Interviewer: The target is large ribosomal subunit protein mL53 from Bathycoccaceae: MPLRHLKRVRVQFNPLDPRSTAAREFLARVTTAKAAKSNPECAVEPRVRNDAAPPVVAVEFASGARDQFNVHRMTVDDIARRIKTVSDQMAVKQSLAEAGLKLEDLRFDVRGT

The starting minibinder is: DDRDRLIDAIITLLLILRILREEMRKKGKDDPEYKEELTEEMEEAYEFLFDLIRRLREEEEND

Here is the predicted structure of the unmutated complex.
Amino acid sequence: MPLRHLKRVRVQFNPLDPRSTAAREFLARVTTAKAAKSNPECAVEPRVRNDAAPPVVAVEFASGARDQFNVHRMTVDDIARRIKTVSDQMAVKQSLAEAGLKLEDLRFDVRGT
Amino acid sequence: DDRDRLIDAIITLLLILRILREEMRKKGKDDPEYKEELTEEMEEAYEFLFDLIRRLREEEEND
Repeated sequence: MPLRHLKRVRVQFNPLDPRSTAAREFLARVTTAKAAKSNPECAVEPRVRNDAAPPVVAVEFASGARDQFNVHRMTVDDIARRIKTVSDQMAVKQSLAEAGLKLEDLRFDVRGT
Repeated sequence: DDRDRLIDAIITLLLILRILREEMRKKGKDDPEYKEELTEEMEEAYEFLFDLIRRLREEEEND
């Protein structure tokens, strides 16, 4: 799984909780050498719980956007897909900025027209 | 069953500790607050790990 556009990934779970299988697998996937090469600066933050709280994945994007969600009924592919959707949105925003376009500027153009 | 679950959790905690050590190496020198956070997380993970190892040994003694 590529970590492009991610600043921080936090995975919080109880290793004994059978509901944490996807969280554990996701943590393993984001710590592979392939994932590390995609973004060595991305912080991967496992957090251990010893209680009945549901497993949680939290991400912070390079833009500063944050997403946090319970993963107890998700597969590892569901987790990756949700994160990829937001990451693709950030890539579009970055491409617009590189072309000299901003969403704010488009809103002003509407008002000034 | 319970033994397999304990073994899986122990393996997971070893993975977690490896990740925390790597984060400490990469970012702990330049960020004292993060270093303290990582230290606390590693201590909690070690305490849990040792508890699970003790529980696994107790299951072996009940056989």

Designer: Every structure and effect on binding here comes from computation, not experiment.

Interviewer: In the binder, K27 on helix 1 hydrogen-bonds to the backbone of target E41, and E37 on helix 2 forms salt bridges with target R10 and R47. Gain, loss or no change from K27R with E37Y?

Designer: No real change is predicted, so the starting design remains the parent. R27 hydrogen-bonds to the target backbone at P40 and C42, while Y37 gives up the salt bridges. Gains and losses may cancel.

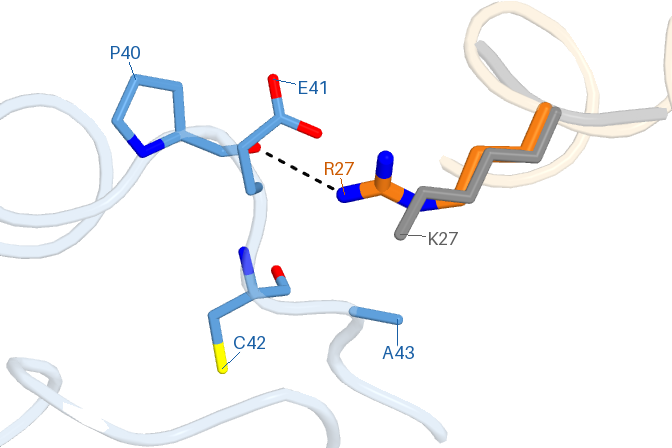
K27R near target P40, E41, C42 and A43, with the old side chain gray, the new one orange and target residues blue. Throughout, dashed lines are the polar contacts of just the one model drawn; the description keeps to bonds found in a majority of the models.

Interviewer: Binder L13, on helix 1, rests against target P15 and V48, and R55, on helix 2, grazes target L16. Is the binder worse after L13M and R55K?

Designer: Yes, it is predicted to bind far worse. The mutant cannot be placed reliably, so there are no new contacts to explain why.

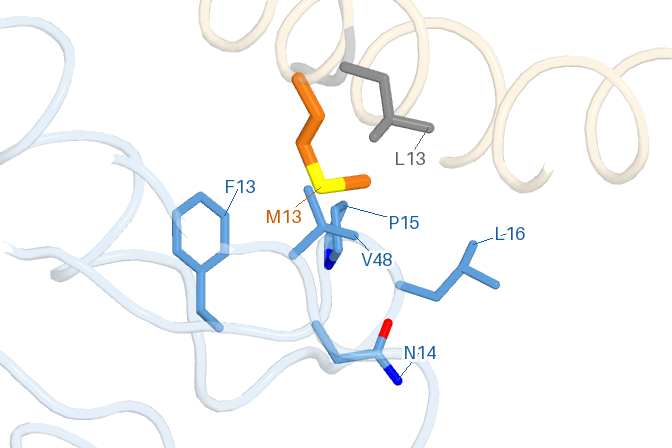
L13M laid onto the parent's pose, near target P15, L16 and V48.

Interviewer: Binder E41, on helix 2, lies against target R47 and forms a salt bridge with it. How does E41Q, with L13I beside target P15 and V48, affect the bound state?

Designer: It is destabilised in the model. I13 loses target V48, and neutral Q41 touches R47 without the salt bridge. Either loss could be responsible.

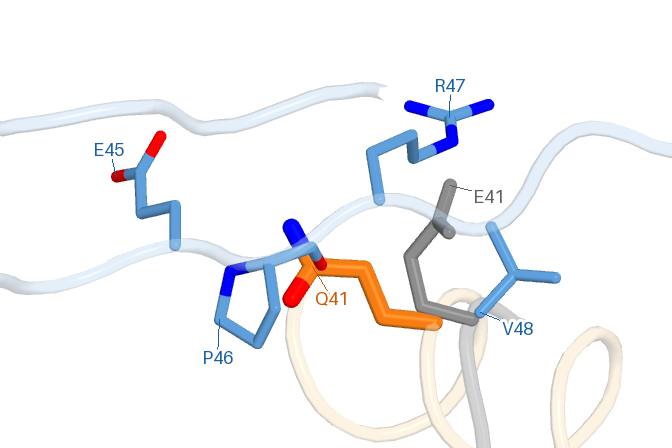
E41Q beside target residues E45 to V48.

Interviewer: E41D shortens that same partner of target R47, and L52A trims a helix 2 leucine touching target L16. What do you anticipate?

Designer: A decline in predicted binding. D41 keeps the salt bridge but not the packing, and A52 falls short of L16. Keeping the charge apparently cannot make up for the lost surface.

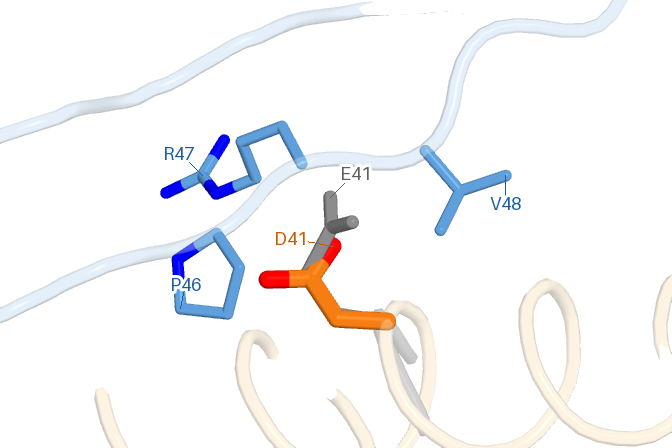
E41D beside target P46, R47 and V48.

Interviewer: K27M replaces the lysine bonded to target E41's backbone, and A45V enlarges a helix 2 alanine that skims target V48. Gain, loss or no change?

Designer: No appreciable change is computed, and the parent stays. V45 settles against V48, but M27 has no lasting contact, perhaps an even trade.

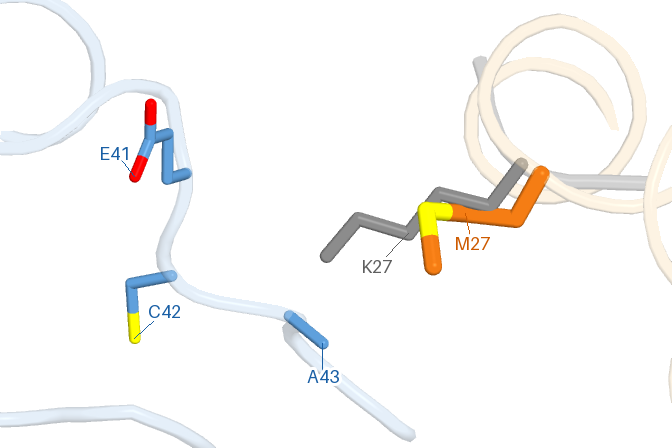
K27M near target E41, C42 and A43.

Interviewer: Binder E23, a helical turn from K27, only brushes target A43 and V44. Is the binder worse after E23L and K27F?

Designer: No, it is predicted to bind better, and this mutant becomes the parent. L23 covers target A43, V44 and E45, and F27 lies against target E41 and A43. Binder K26 also gains a hydrogen bond to target P40's backbone, and binder Y34 meets target E45. The two nonpolar side chains probably bury this loop and strand better, though their contributions cannot be separated.

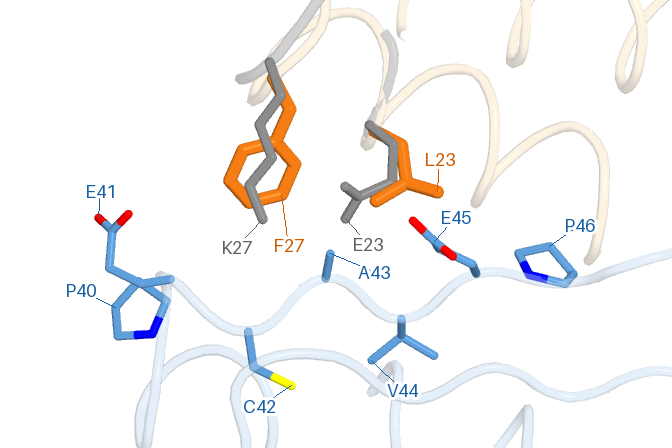
K27F and E23L along target residues P40 to P46.

Interviewer: On helix 1, L15 touches target A28, and I16 touches target P46 and V48. What do L15F and I16V do to the bound state?

Designer: The modelled complex is stabilised, and both changes carry forward. F15 spans L27 and A28 on the target's helix, while the smaller V16 keeps both partners. The ring's extra reach is a plausible cause, but neither change appears alone.

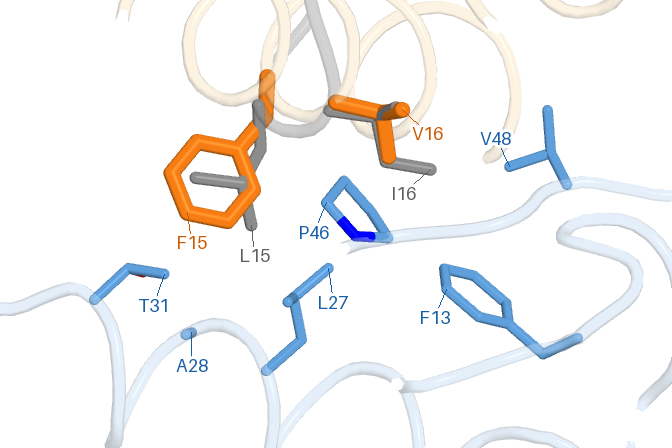
I16V and L15F with target L27, A28, P46 and V48.

Interviewer: Binder D1, at the chain's tip, has no stable contact, and E44, on helix 2, just reaches target V48 and R49. What would you expect from D1S and E44I?

Designer: An improvement in predicted binding, making this the new parent. The contacts don't explain it: S1 stays free, and I44 still only skims the same residues.

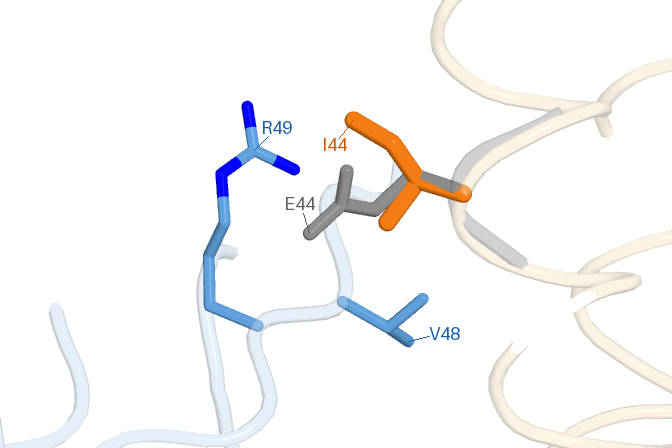
E44I near target V48 and R49.

Interviewer: Binder L20, on helix 1, sits against target P46, and L52 against target L16. Gain, loss or no change from L20N with L52V?

Designer: A large predicted loss, with no dependable bound arrangement. A polar amide probably suits the proline's hydrocarbon ring poorly, and shortening L52 may add to the cost.

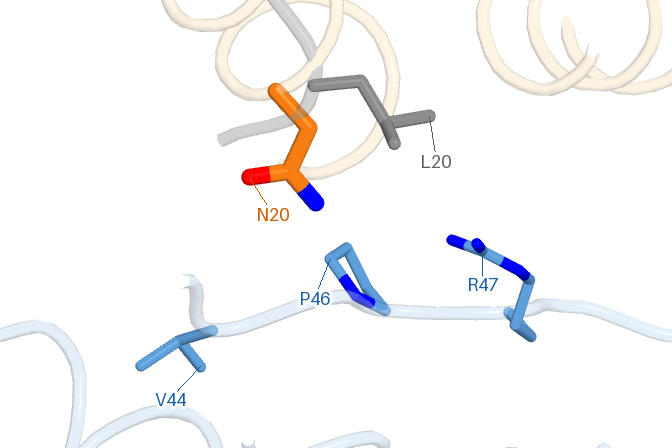
L20N laid onto the parent's pose, near target V44, P46 and R47.

Interviewer: T12, on helix 1, contacts target F13, P15 and R24. F48, on helix 2, covers target P15, L16, R49 and N50. Is the binder worse after T12D and F48R?

Designer: Yes, far worse in the prediction. D12 forms a salt bridge with R24 and R48 hydrogen-bonds to N50, but neither touches P15 or L16. Binder E41 also loses a salt bridge that the parent makes with target R49. The new polar contacts seem a poor substitute for nonpolar packing.

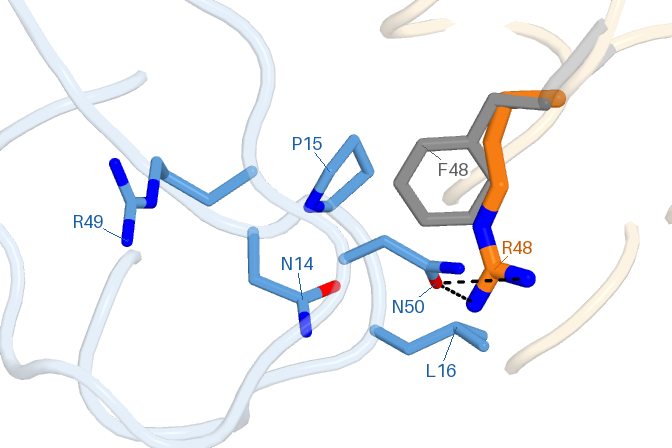
F48R with target P15, L16, R49 and N50.

Interviewer: Suppose T12D comes instead with E61A, at a helix 2 position with no steady target partner. How does the bound state respond?

Designer: It is essentially unaltered in the model, so the parent stays. D12 pairs with target R24 and touches P15, binder V16 picks up target F13, and A61 remains free. This suggests F48R drives the previous mutant's loss.

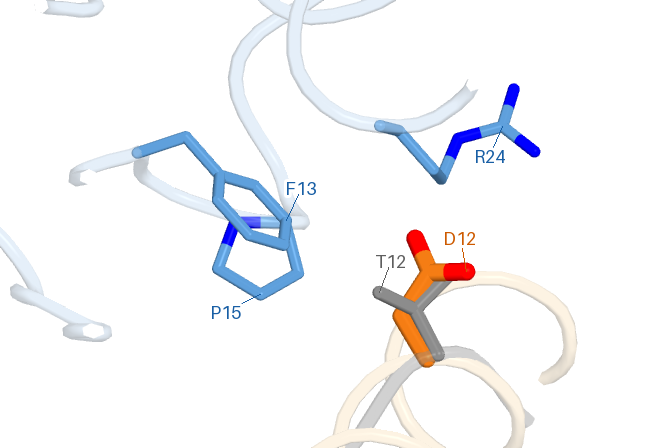
T12D with target F13, P15 and R24.

Interviewer: Binder T12 and F48 both touch target P15. What do you anticipate from T12V with F48H?

Designer: A decline in computed binding. V12 keeps target F13 and R24, and H48 meets target V48 and N50, but again neither covers P15 or L16, and the salt bridge to target R49 goes. That loop likely prefers phenylalanine's larger, less polar ring.

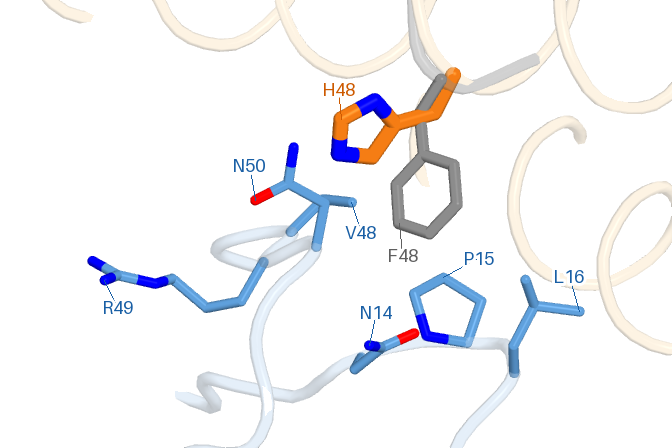
F48H with target P15, L16, V48 and N50.

Interviewer: On helix 1, A9 nestles against target P15 and L16, and F27 against target E41 and A43. Gain, loss or no change from A9D and F27I?

Designer: A large loss is predicted, and the binder's placement becomes uncertain. I suspect the charge pressed against a nonpolar loop, although losing the ring at 27 may also matter.

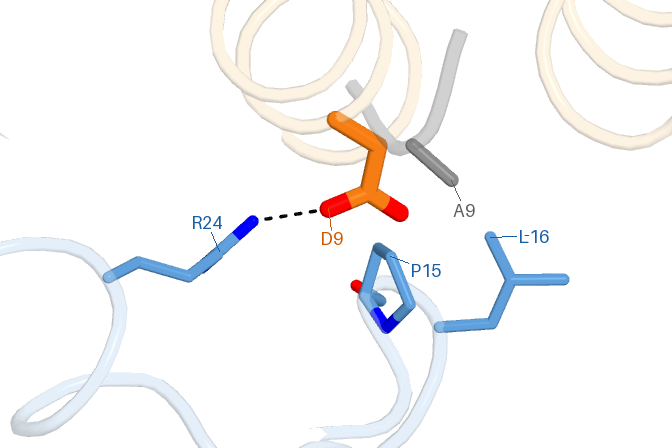
A9D near target P15, L16 and R24.

Interviewer: F27R replaces that same ring, and I44T alters the light contact with target V48 and R49. Is this mutant worse than the parent?

Designer: Yes, it is expected to bind far worse, with no trustworthy structure to show why. Arginine at 27 appears tolerated in the first mutant, but there it replaces lysine. Here it may sacrifice the ring's packing, or I44T may undo an earlier gain.

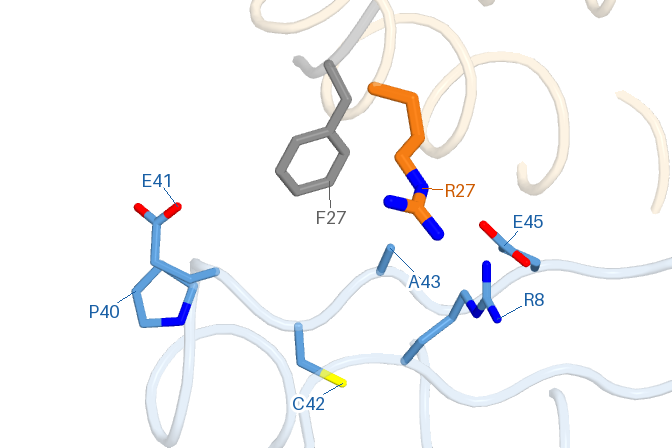
F27R laid onto the parent's pose, near target residues P40 to A43.

Interviewer: Binder L23 covers target A43 to E45, and binder E41 pairs with target R47 and R49. How would you characterise the bound state after L23V and E41L?

Designer: Destabilised, according to the prediction. V23 merely grazes target V44, and L41 touches R47 but cannot form salt bridges. Both shorter reach and lost charge could contribute.

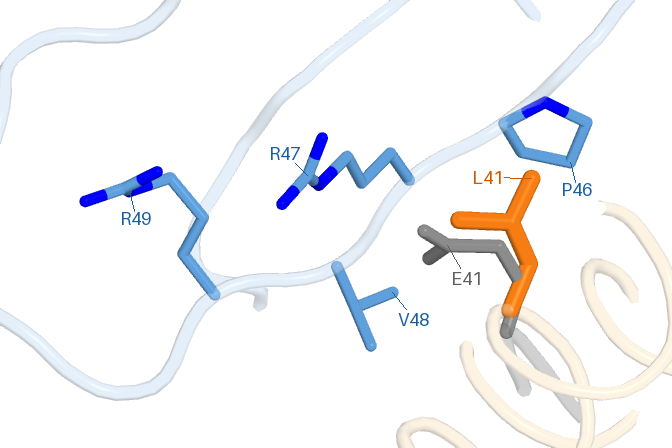
E41L beside target residues P46 to R49.

Interviewer: L23W puts more bulk on that A43 to E45 stretch, and L6I changes a helix 1 residue that brushes target L16. What would you expect?

Designer: A decline in predicted binding. I6 stays marginal. W23 contacts target C42 to V44 and hydrogen-bonds to V44's backbone, but binder K26 loses its hydrogen bond and F27 its packing. The indole seems to crowd out its neighbours.

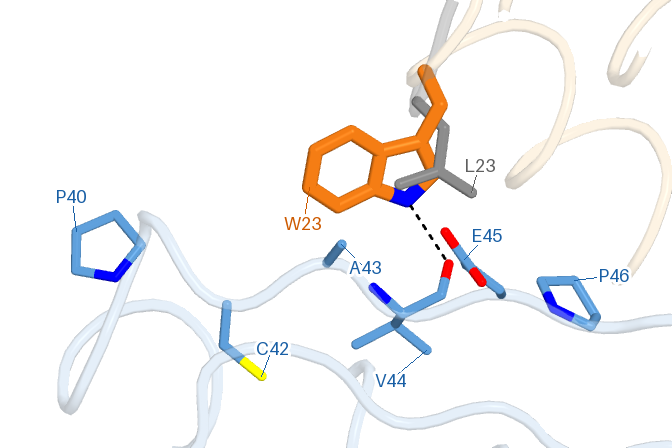
L23W with target P40, C42, A43 and V44.

Interviewer: Which design comes out best overall?

Designer: The one carrying D1S, L15F, I16V, E23L, K27F and E44I. It has a confidently modelled interface and is predicted to bind far better than the start: SDRDRLIDAIITLLFVLRILRELMRKFGKDDPEYKEELTEEMEIAYEFLFDLIRRLREEEEND

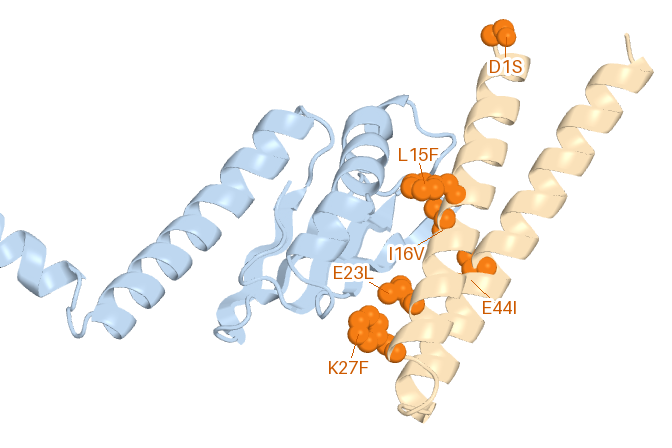
The final complex, with the target pale blue, the binder pale orange and side chains that differ from the start as orange spheres.

Interviewer: What does this target want from a binder?

Designer: The predictions favor a long, mostly nonpolar face on helix 1, though paired changes leave individual roles inferred. Small A9 and leucine at 13 meet the target's P15 and L16 loop, helped by F48 and L52 from helix 2. Binder F15 and I19 meet the target helix around L27, while V16, I19 and L20 surround target P46. Leucine at 23 and phenylalanine at 27 cover the region around target A43, leaving binder K26 room to reach the target backbone.

On helix 2, they favor glutamate at 41, facing target R47 and R49. Binder E37 pairs with target R10 and R47 but looks more replaceable, and position 12 accepts threonine or aspartate. Isoleucine at 44 seems worth keeping, for reasons the contacts don't show.

The predictions argue against charged or polar side chains at binder positions 9, 20 and 48, against reshaping L13 or shortening L52, and against valine or tryptophan at 23. A new hydrogen bond or salt bridge does not appear to pay here when it costs existing packing.